User: The target is a YfiR family protein from Sphingobium.

Target sequence: MKRFLPPLQPFGLGIAALALTAIPSSAHAATEPPHLKAAIIYNIIRFVDLRPPSGRVVLCVPGNEPLADALQVYDGRNVAGGRLEVRVVKRTAWSVDCRIAYVAPGSAGPAGNAPPPATLLIGEGSDFLDRQGSVAIVSFGRQIGFEVNLTAGARAGAVFSSRLLRLARAVKD

Starting minibinder: SKAREEAKKALKKASEAQLEKFQQKKDRLMEEEAKFEPGSPEAEKVDKKIMEAFQQMLSYINEQKAKLAAL

Structure prediction before any mutation:
Amino acid sequence: MKRFLPPLQPFGLGIAALALTAIPSSAHAATEPPHLKAAIIYNIIRFVDLRPPSGRVVLCVPGNEPLADALQVYDGRNVAGGRLEVRVVKRTAWSVDCRIAYVAPGSAGPAGNAPPPATLLIGEGSDFLDRQGSVAIVSFGRQIGFEVNLTAGARAGAVFSSRLLRLARAVKD
Amino acid sequence: SKAREEAKKALKKASEAQLEKFQQKKDRLMEEEAKFEPGSPEAEKVDKKIMEAFQQMLSYINEQKAKLAAL
């Protein structure tokens, strides 16, 4: 019986390029729901012992971040070391009494680019911990969690409980 | 659409209410832990419940994130 074989025409070739365009962007990692991030941040702060205690813990947040509004829900609440005060700051200036500072993704930071040495730095992404960040909110596999840097935290006068560290996605030193 | 934005707003409100319940649960457990000597077996049992509540809150947060992404 006939030997013919033109089923070799695999012109799905052009269609393969279309399949590659179906990769969804997880760009929402930079815009993760602010109320969920705020809850994580507040609970981390609750379980970090900040030394020396002062009765008041100032969290500084840049005003152009949606997270600033979400964090206001926690203003005045108890945390380790006292009562939390959520303070909205200009992106170009940290106040000297910022005990904790949120550093926005892609931010150039304030003039001088370094908060005071005794400031606990909360940022986003694992690479933030390589830039002397203390705590990073991280997205991975469509989940959200946090990572810590023990050396940077200790420099800011922070003591992370072992139980908090068991909840971290990674602990750097 | 307006219907999708209404659904997101309702989900956010429900999430915030449930997150507050987790905070209150942890507050009550921390008060209970304080009744026992630090490091005692009783205090360690309560500490385990506190950390379980924190982990449950993180799991809940990830569920809500997924629900919001699906809207």

Model: All structures and outcomes here are computed rather than measured, with effects on binding inferred from how well each modelled interface rates.

User: The first trial is p.Met51Glu. The binder's Met51, on its second helix, rests against target Arg163 and Leu167. What happens?

Model: The swap is computed to be favorable and enters the baseline. Glu51 keeps those contacts and adds a salt bridge to target Arg166, while binder Asn62 gains a hydrogen bond to target Gln143. Glutamate probably suits this arginine-rich patch because it can both pack and supply an opposite charge.

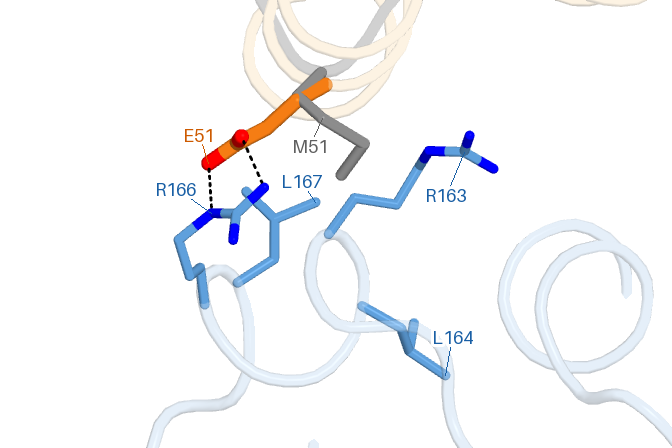
p.Met51Glu with target Arg163, Leu164, Arg166 and Leu167; close-ups show the old side chain in gray, the new in orange and the target in blue. The close-ups each come from a single predicted structure, whose polar contacts are dashed; the text goes by what most predictions agree on, which may be fewer bonds.

User: What about p.Glu16Gln + p.Ile50Thr? Glu16, on the first helix, touches target His35, and Ile50, on the second, meets target Phe47 and Arg163.

Model: This pair is computed to be unfavorable, so the baseline stays. Gln16 only grazes target His35, Val73 and Tyr74, while Thr50 keeps isoleucine's partners. Looser packing at 16 or a polar group beside the target's phenylalanine could be responsible.

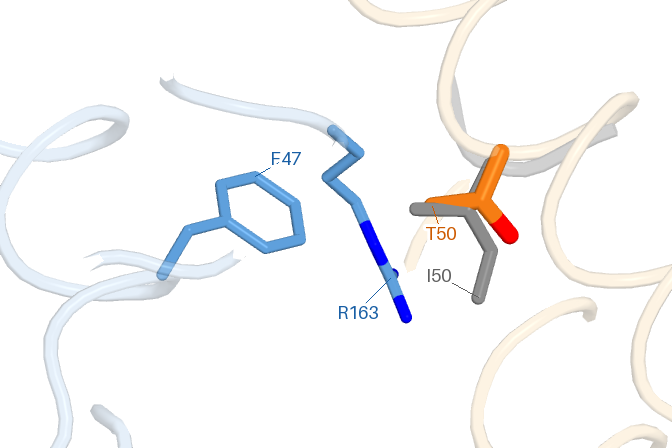
p.Ile50Thr with target Phe47 and Arg163.

User: And p.Gln23Phe? On the first helix, Gln23 lies against target Tyr42 and hydrogen-bonds to target Asn43.

Model: The computed effect is unfavorable, and the swap is dropped. Phe23 reaches target Ala39, Tyr42, Asn43 and Tyr74, but cannot make the hydrogen bond. Binder Asn62 also loses its bond to target Gln143. Broader packing apparently fails to repay the polar contacts in this setting.

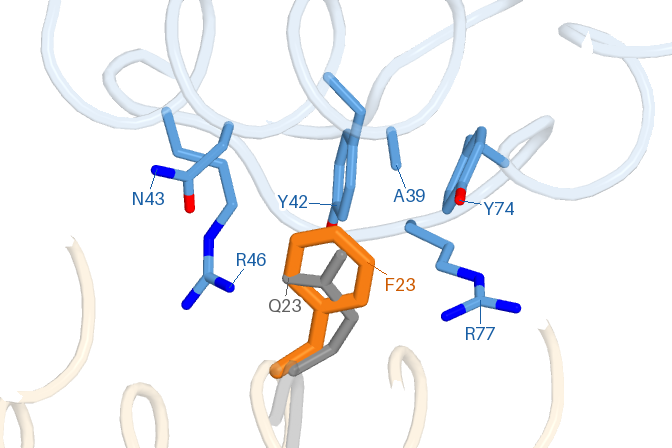
p.Gln23Phe with target Ala39, Tyr42, Asn43, Arg46, Tyr74 and Arg77.

User: Met57, on the second helix, touches target Asn43. How does p.Met57Phe fare?

Model: It is computed to be unfavorable, and methionine stays. The ring adds contact with target Ala39 and Ile40, but binder Glu51, Leu58 and Lys65 lose their packing against target Arg163, Ile40 and Ile144, respectively. A rigid, bulky side chain here may disturb how the whole helix sits.

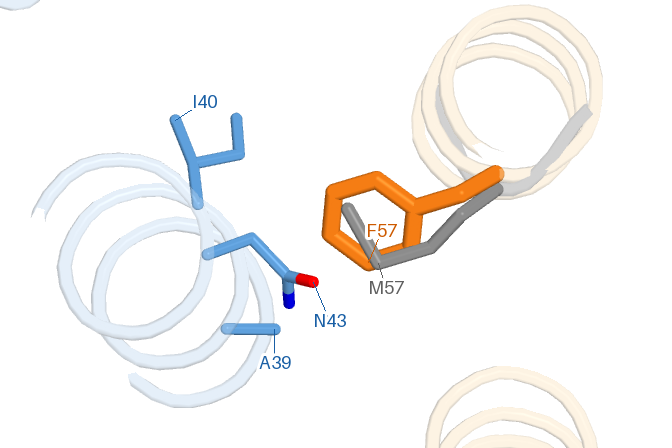
p.Met57Phe with target Ala39, Ile40 and Asn43.

User: Then p.Phe54Leu, a turn earlier, where the ring sits among target Asn43, Phe47, Leu164 and Leu167?

Model: The prediction is neutral, so the baseline keeps Phe54. Leucine holds on to target Asn43 and Phe47 and trades the two leucines for Arg163. This largely nonpolar site seems to accept a smaller hydrophobic residue.

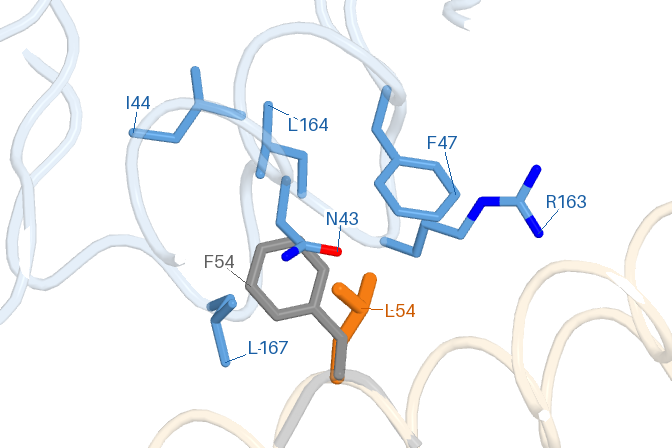
p.Phe54Leu with target Asn43, Ile44, Phe47, Arg163, Leu164 and Leu167.

User: What does p.Met30Asp do? Met30, on the first helix, leans on target Phe47.

Model: It is computed to be strongly unfavorable and is discarded. Asp30 forms a salt bridge with target Arg46 but leaves Phe47. Binder Lys26 loses its hydrogen bond to target Asn43 and ends up near the like charge of Arg46. The new ion pair probably cannot offset that rearrangement and the lost nonpolar contact.

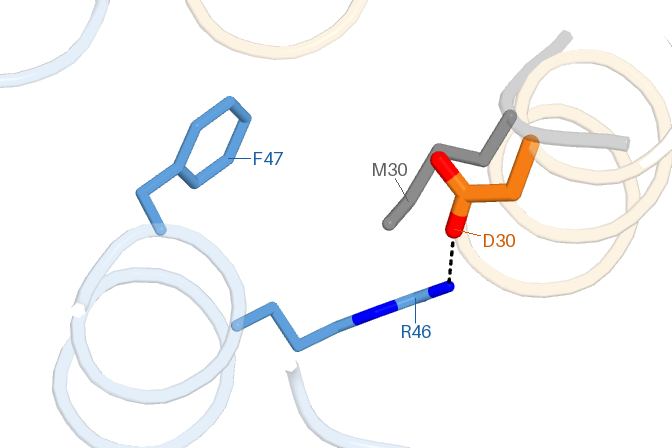
p.Met30Asp with target Arg46 and Phe47.

User: Next is p.Glu16Met + p.Asp47Ser. Glu16 touches target His35, and binder Asp47, on the second helix, forms salt bridges with target Arg163 and Arg166.

Model: Together they are computed to be favorable, and both join Glu51 in the baseline. Met16 still rests on His35, and Ser47 hydrogen-bonds to Arg163. Methionine may suit the histidine ring better, and Glu51 may make a neighboring acid unnecessary, but neither swap can be credited alone.

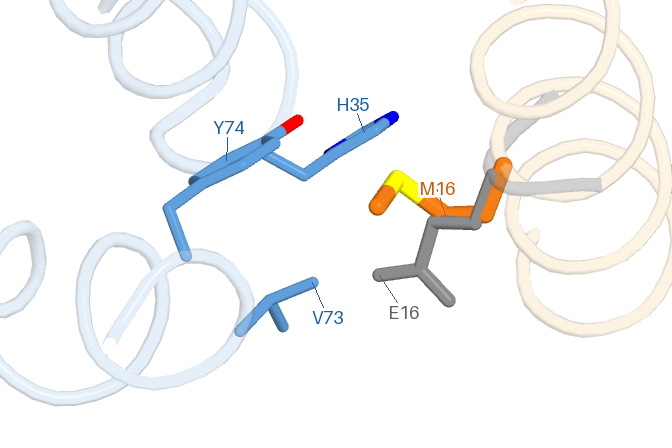
p.Glu16Met with target His35, Val73 and Tyr74.

User: How about p.Lys12Glu + p.Gln55Lys? Lys12, on the first helix, meets target His35, and Gln55, on the second, meets target Leu167.

Model: The pair is computed to be neutral and is not kept. Both new residues touch the same partners as before. These contacts may depend more on the side chains' carbon stems than on their charges.

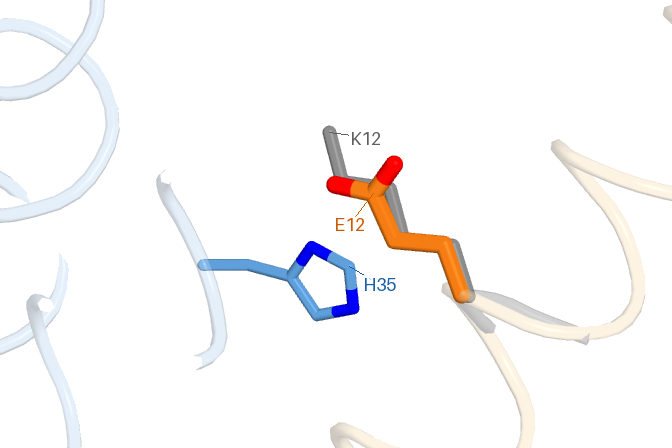
p.Lys12Glu with target His35.

User: And p.Glu44Gln, at a second-helix position with no consistent target contact?

Model: No appreciable change is predicted, and Glu44 remains. Glutamine finds no lasting partner either, which probably explains why removing the charge matters so little.

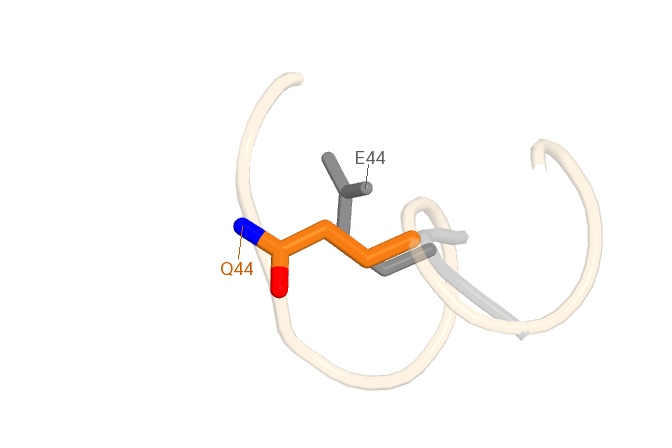
p.Glu44Gln, with no target residue close enough to draw.

User: What of p.Lys12Thr + p.Ile50Val? Lys12 touches target His35, and Ile50 touches target Phe47 and Arg163.

Model: This trial is computed to be neutral, leaving the baseline as it is. Both smaller residues keep their partners, though binder Gln23 loses a hydrogen bond it makes to target Arg46 in the baseline. Valine is shaped like the threonine tried earlier at 50, hinting that nonpolar character matters more than size, although the accompanying swaps differ.

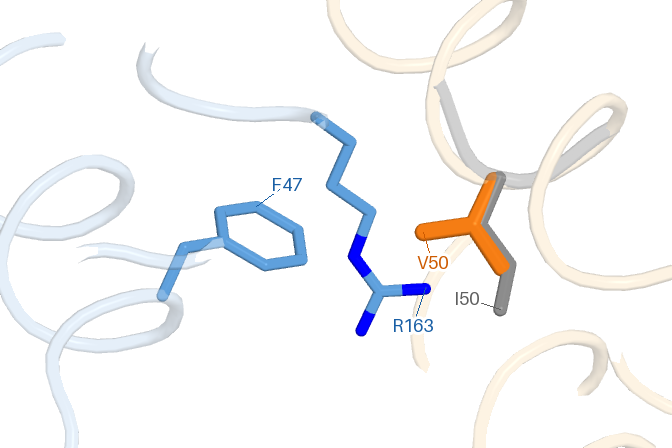
p.Ile50Val with target Phe47 and Arg163.

User: Consider p.Gln23Met + p.Gln64Asn. Gln23 touches target Tyr42 and hydrogen-bonds to Asn43 and Arg46, while Gln64, on the second helix, rests on target Leu36.

Model: The computed result is strongly unfavorable, and neither is retained. Met23 contacts target Ala39, Tyr42, Asn43 and Tyr74 without those hydrogen bonds, and the shorter Asn64 only brushes target His35 and Leu36. Either loss could matter, and a new bond from binder Ser15 to His35 does not appear to compensate.

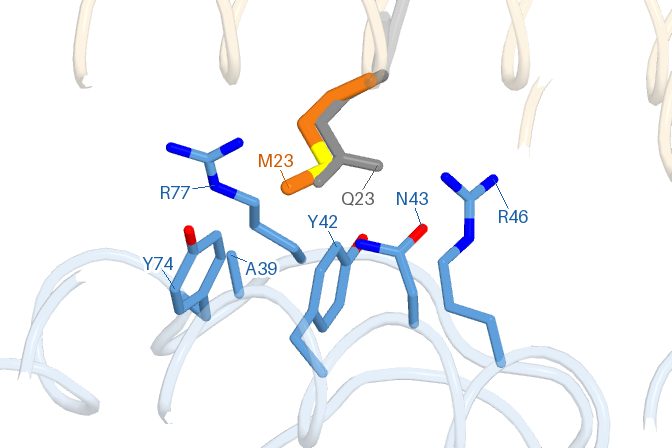
p.Gln23Met with target Ala39, Tyr42, Asn43, Arg46, Tyr74 and Arg77.

User: Met16 lies against target His35. What happens with p.Met16Leu?

Model: The swap is computed to be neutral, so Met16 stays. Leucine makes the same contact, suggesting that either nonpolar side chain can cover the histidine.

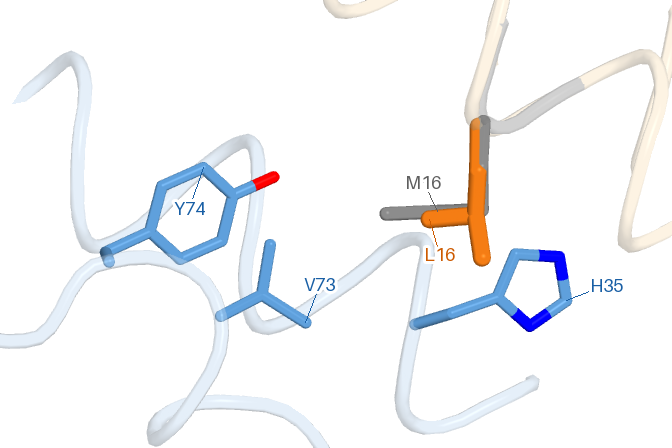
p.Met16Leu with target His35, Val73 and Tyr74.

User: And p.Leu19Trp + p.Asp27Phe, both on the first helix? Leu19 sits on target Ala39, and Asp27 forms a salt bridge with target Arg46.

Model: These are computed to be highly unfavorable and are set aside. The binder shifts on the target, with Trp19 meeting His35 and Leu36, and Phe27 meeting Val73, Tyr74 and Arg77. The Arg46 salt bridge disappears, as does the one between binder Glu20 and target Arg77. The large rings probably do not fit the original arrangement, though their separate effects are unknown.

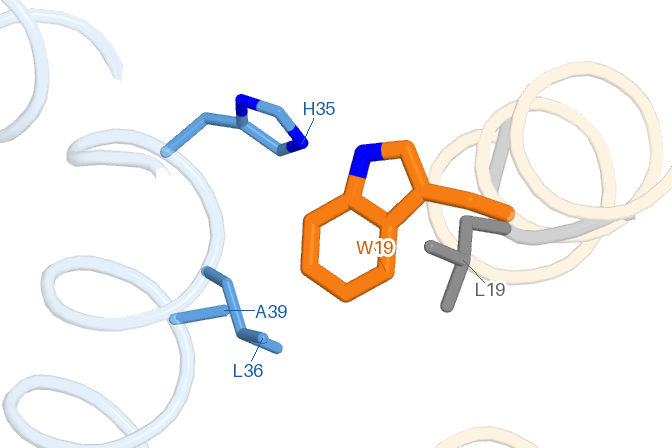
p.Leu19Trp with target His35, Leu36 and Ala39, the old binder overlaid on the new pose.

User: What about p.Gln23Phe + p.Lys26Ile? Gln23 touches target Tyr42 and bonds to Asn43 and Arg46, while Lys26, a turn along, also hydrogen-bonds to Asn43.

Model: The combination is computed to be neutral, and the baseline holds. The hydrogen bonds give way to packing, with Phe23 against target Tyr42, Asn43 and Tyr74, and Ile26 against target Arg46 and Phe47. Since Phe23 alone is predicted to be unfavorable, Ile26 may compensate, although that earlier trial uses a different baseline.

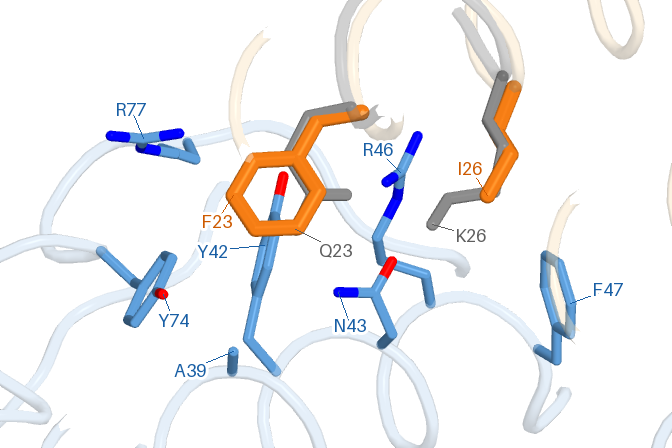
p.Gln23Phe + p.Lys26Ile with target Ala39, Tyr42, Asn43, Arg46, Phe47, Tyr74 and Arg77.

User: How does p.Lys12Glu + p.Leu19Asn fare? The old residues touch target His35 and Ala39, respectively.

Model: A large unfavorable effect is computed, so both are dropped. Glu12 stays on His35, but Asn19 leaves Ala39 and hydrogen-bonds to target Tyr74. Binder Met16 and Met30 also lose contact with target His35 and Phe47. Glu12 is tolerated in an earlier pair, making the loss of leucine's nonpolar fit the likelier cause.

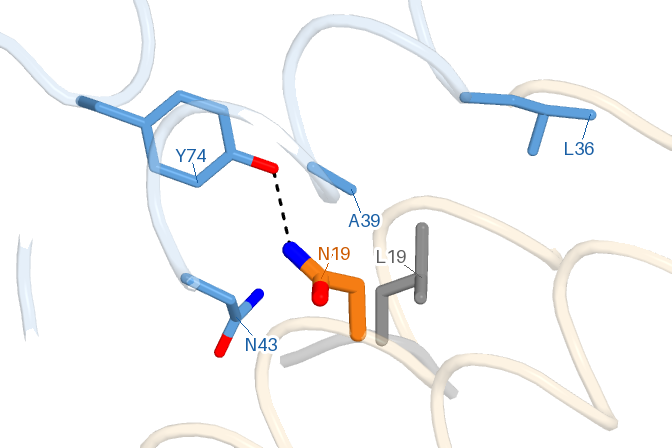
p.Leu19Asn with target Leu36, Ala39, Asn43 and Tyr74.

User: Then p.Asn62Ser? On the second helix, Asn62 touches and hydrogen-bonds to target Gln143, and also bonds to the backbone of target Ile144.

Model: It is computed to be neutral and is not adopted. Serine loses the bond to Gln143 but keeps the packing and the backbone bond. Binder Lys65 trades its bond to the target's Arg142 backbone for bonds to Ser139 and the Gly141 backbone. A small polar residue seems sufficient at 62.

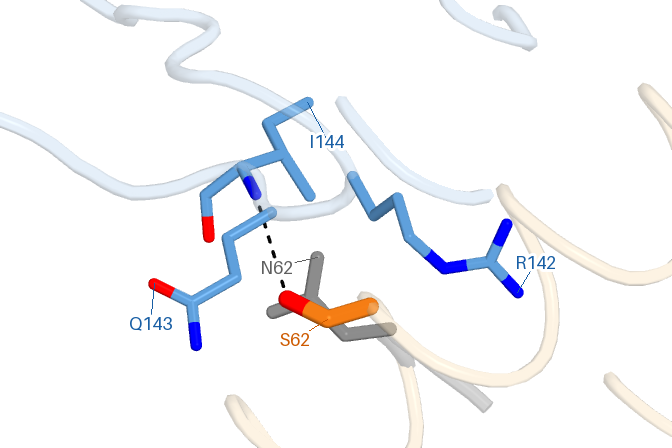
p.Asn62Ser with target Arg142, Gln143 and Ile144.

User: What does p.Ile50Glu + p.Gln55Met do? Ile50 contacts target Phe47 and Arg163, and Gln55 contacts target Leu167.

Model: The prediction is unfavorable, and the baseline is unchanged. Met55 still touches Leu167, whereas Glu50 keeps only Phe47 and forms no salt bridge with Arg163. Binder Met30 loses Phe47 too. An unpaired charge beside that ring is a plausible cause, in line with the threonine pair, though neither trial isolates position 50.

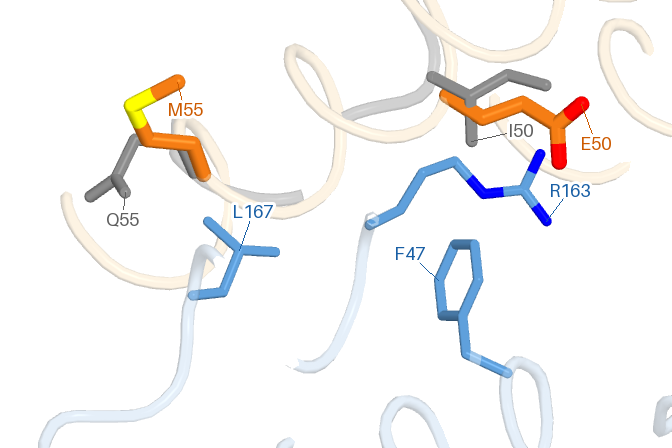
p.Ile50Glu + p.Gln55Met with target Phe47, Arg163 and Leu167.

User: And p.Asp27Trp, at the residue that forms a salt bridge with target Arg46?

Model: That is computed to be strongly unfavorable, so Asp27 stays. Tryptophan makes only glancing contact with target Arg46 and Asn78, apparently giving up the charge pair for almost no packing. Losing Asp27 may likewise contribute to the earlier result with Phe27.

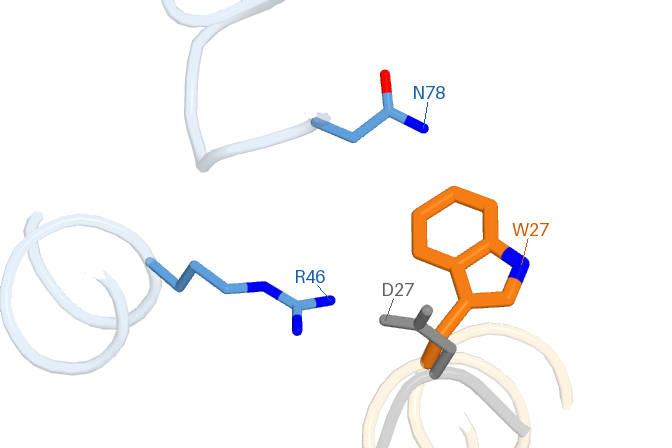
p.Asp27Trp with target Arg46 and Asn78.

User: Which design comes out best overall?

Model: The baseline carrying p.Glu16Met + p.Asp47Ser + p.Met51Glu is computed to be favorable relative to the start, and its interface is predicted with confidence.

Final sequence: SKAREEAKKALKKASMAQLEKFQQKKDRLMEEEAKFEPGSPEAEKVSKKIEEAFQQMLSYINEQKAKLAAL

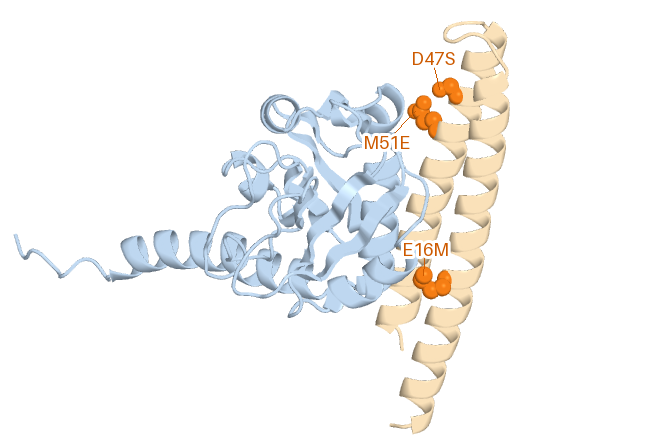
The final complex, with the target in pale blue, the binder in pale orange and side chains that differ from the start as orange spheres.

User: What does this target want from a binder?

Model: The predictions favor nonpolar packing bordered by well-placed acids. On the binder's first helix, that means methionine or leucine at 16 against target His35, leucine at 19 against Ala39, and methionine at 30 against Phe47. On the second, they favor isoleucine or valine at 50 and phenylalanine or leucine at 54, both beside target Phe47, with flexible methionine at 57. Binder Leu58 and Ile61 cover target Ile40, though neither is varied here.

Among polar contacts, the clearest predicted preferences are binder Asp27 for target Arg46 and binder Glu51 for target Arg166. Serine at binder position 47 accompanies Met16 in a favorable pair. Binder Gln23 hydrogen-bonds to target Asn43 and Arg46, and replacing it breaks even only alongside Ile26. Binder positions 12, 44 and 55 look permissive, and 62 accepts serine.

The predictions argue against large rings at binder positions 27 and 57 and against aspartate at 30. From paired swaps, they also count less certainly against tryptophan or asparagine at 19, polar residues at 50 and a shorter side chain at 64. A new contact tends not to help in these models when it displaces the packing or hydrogen bonds around it.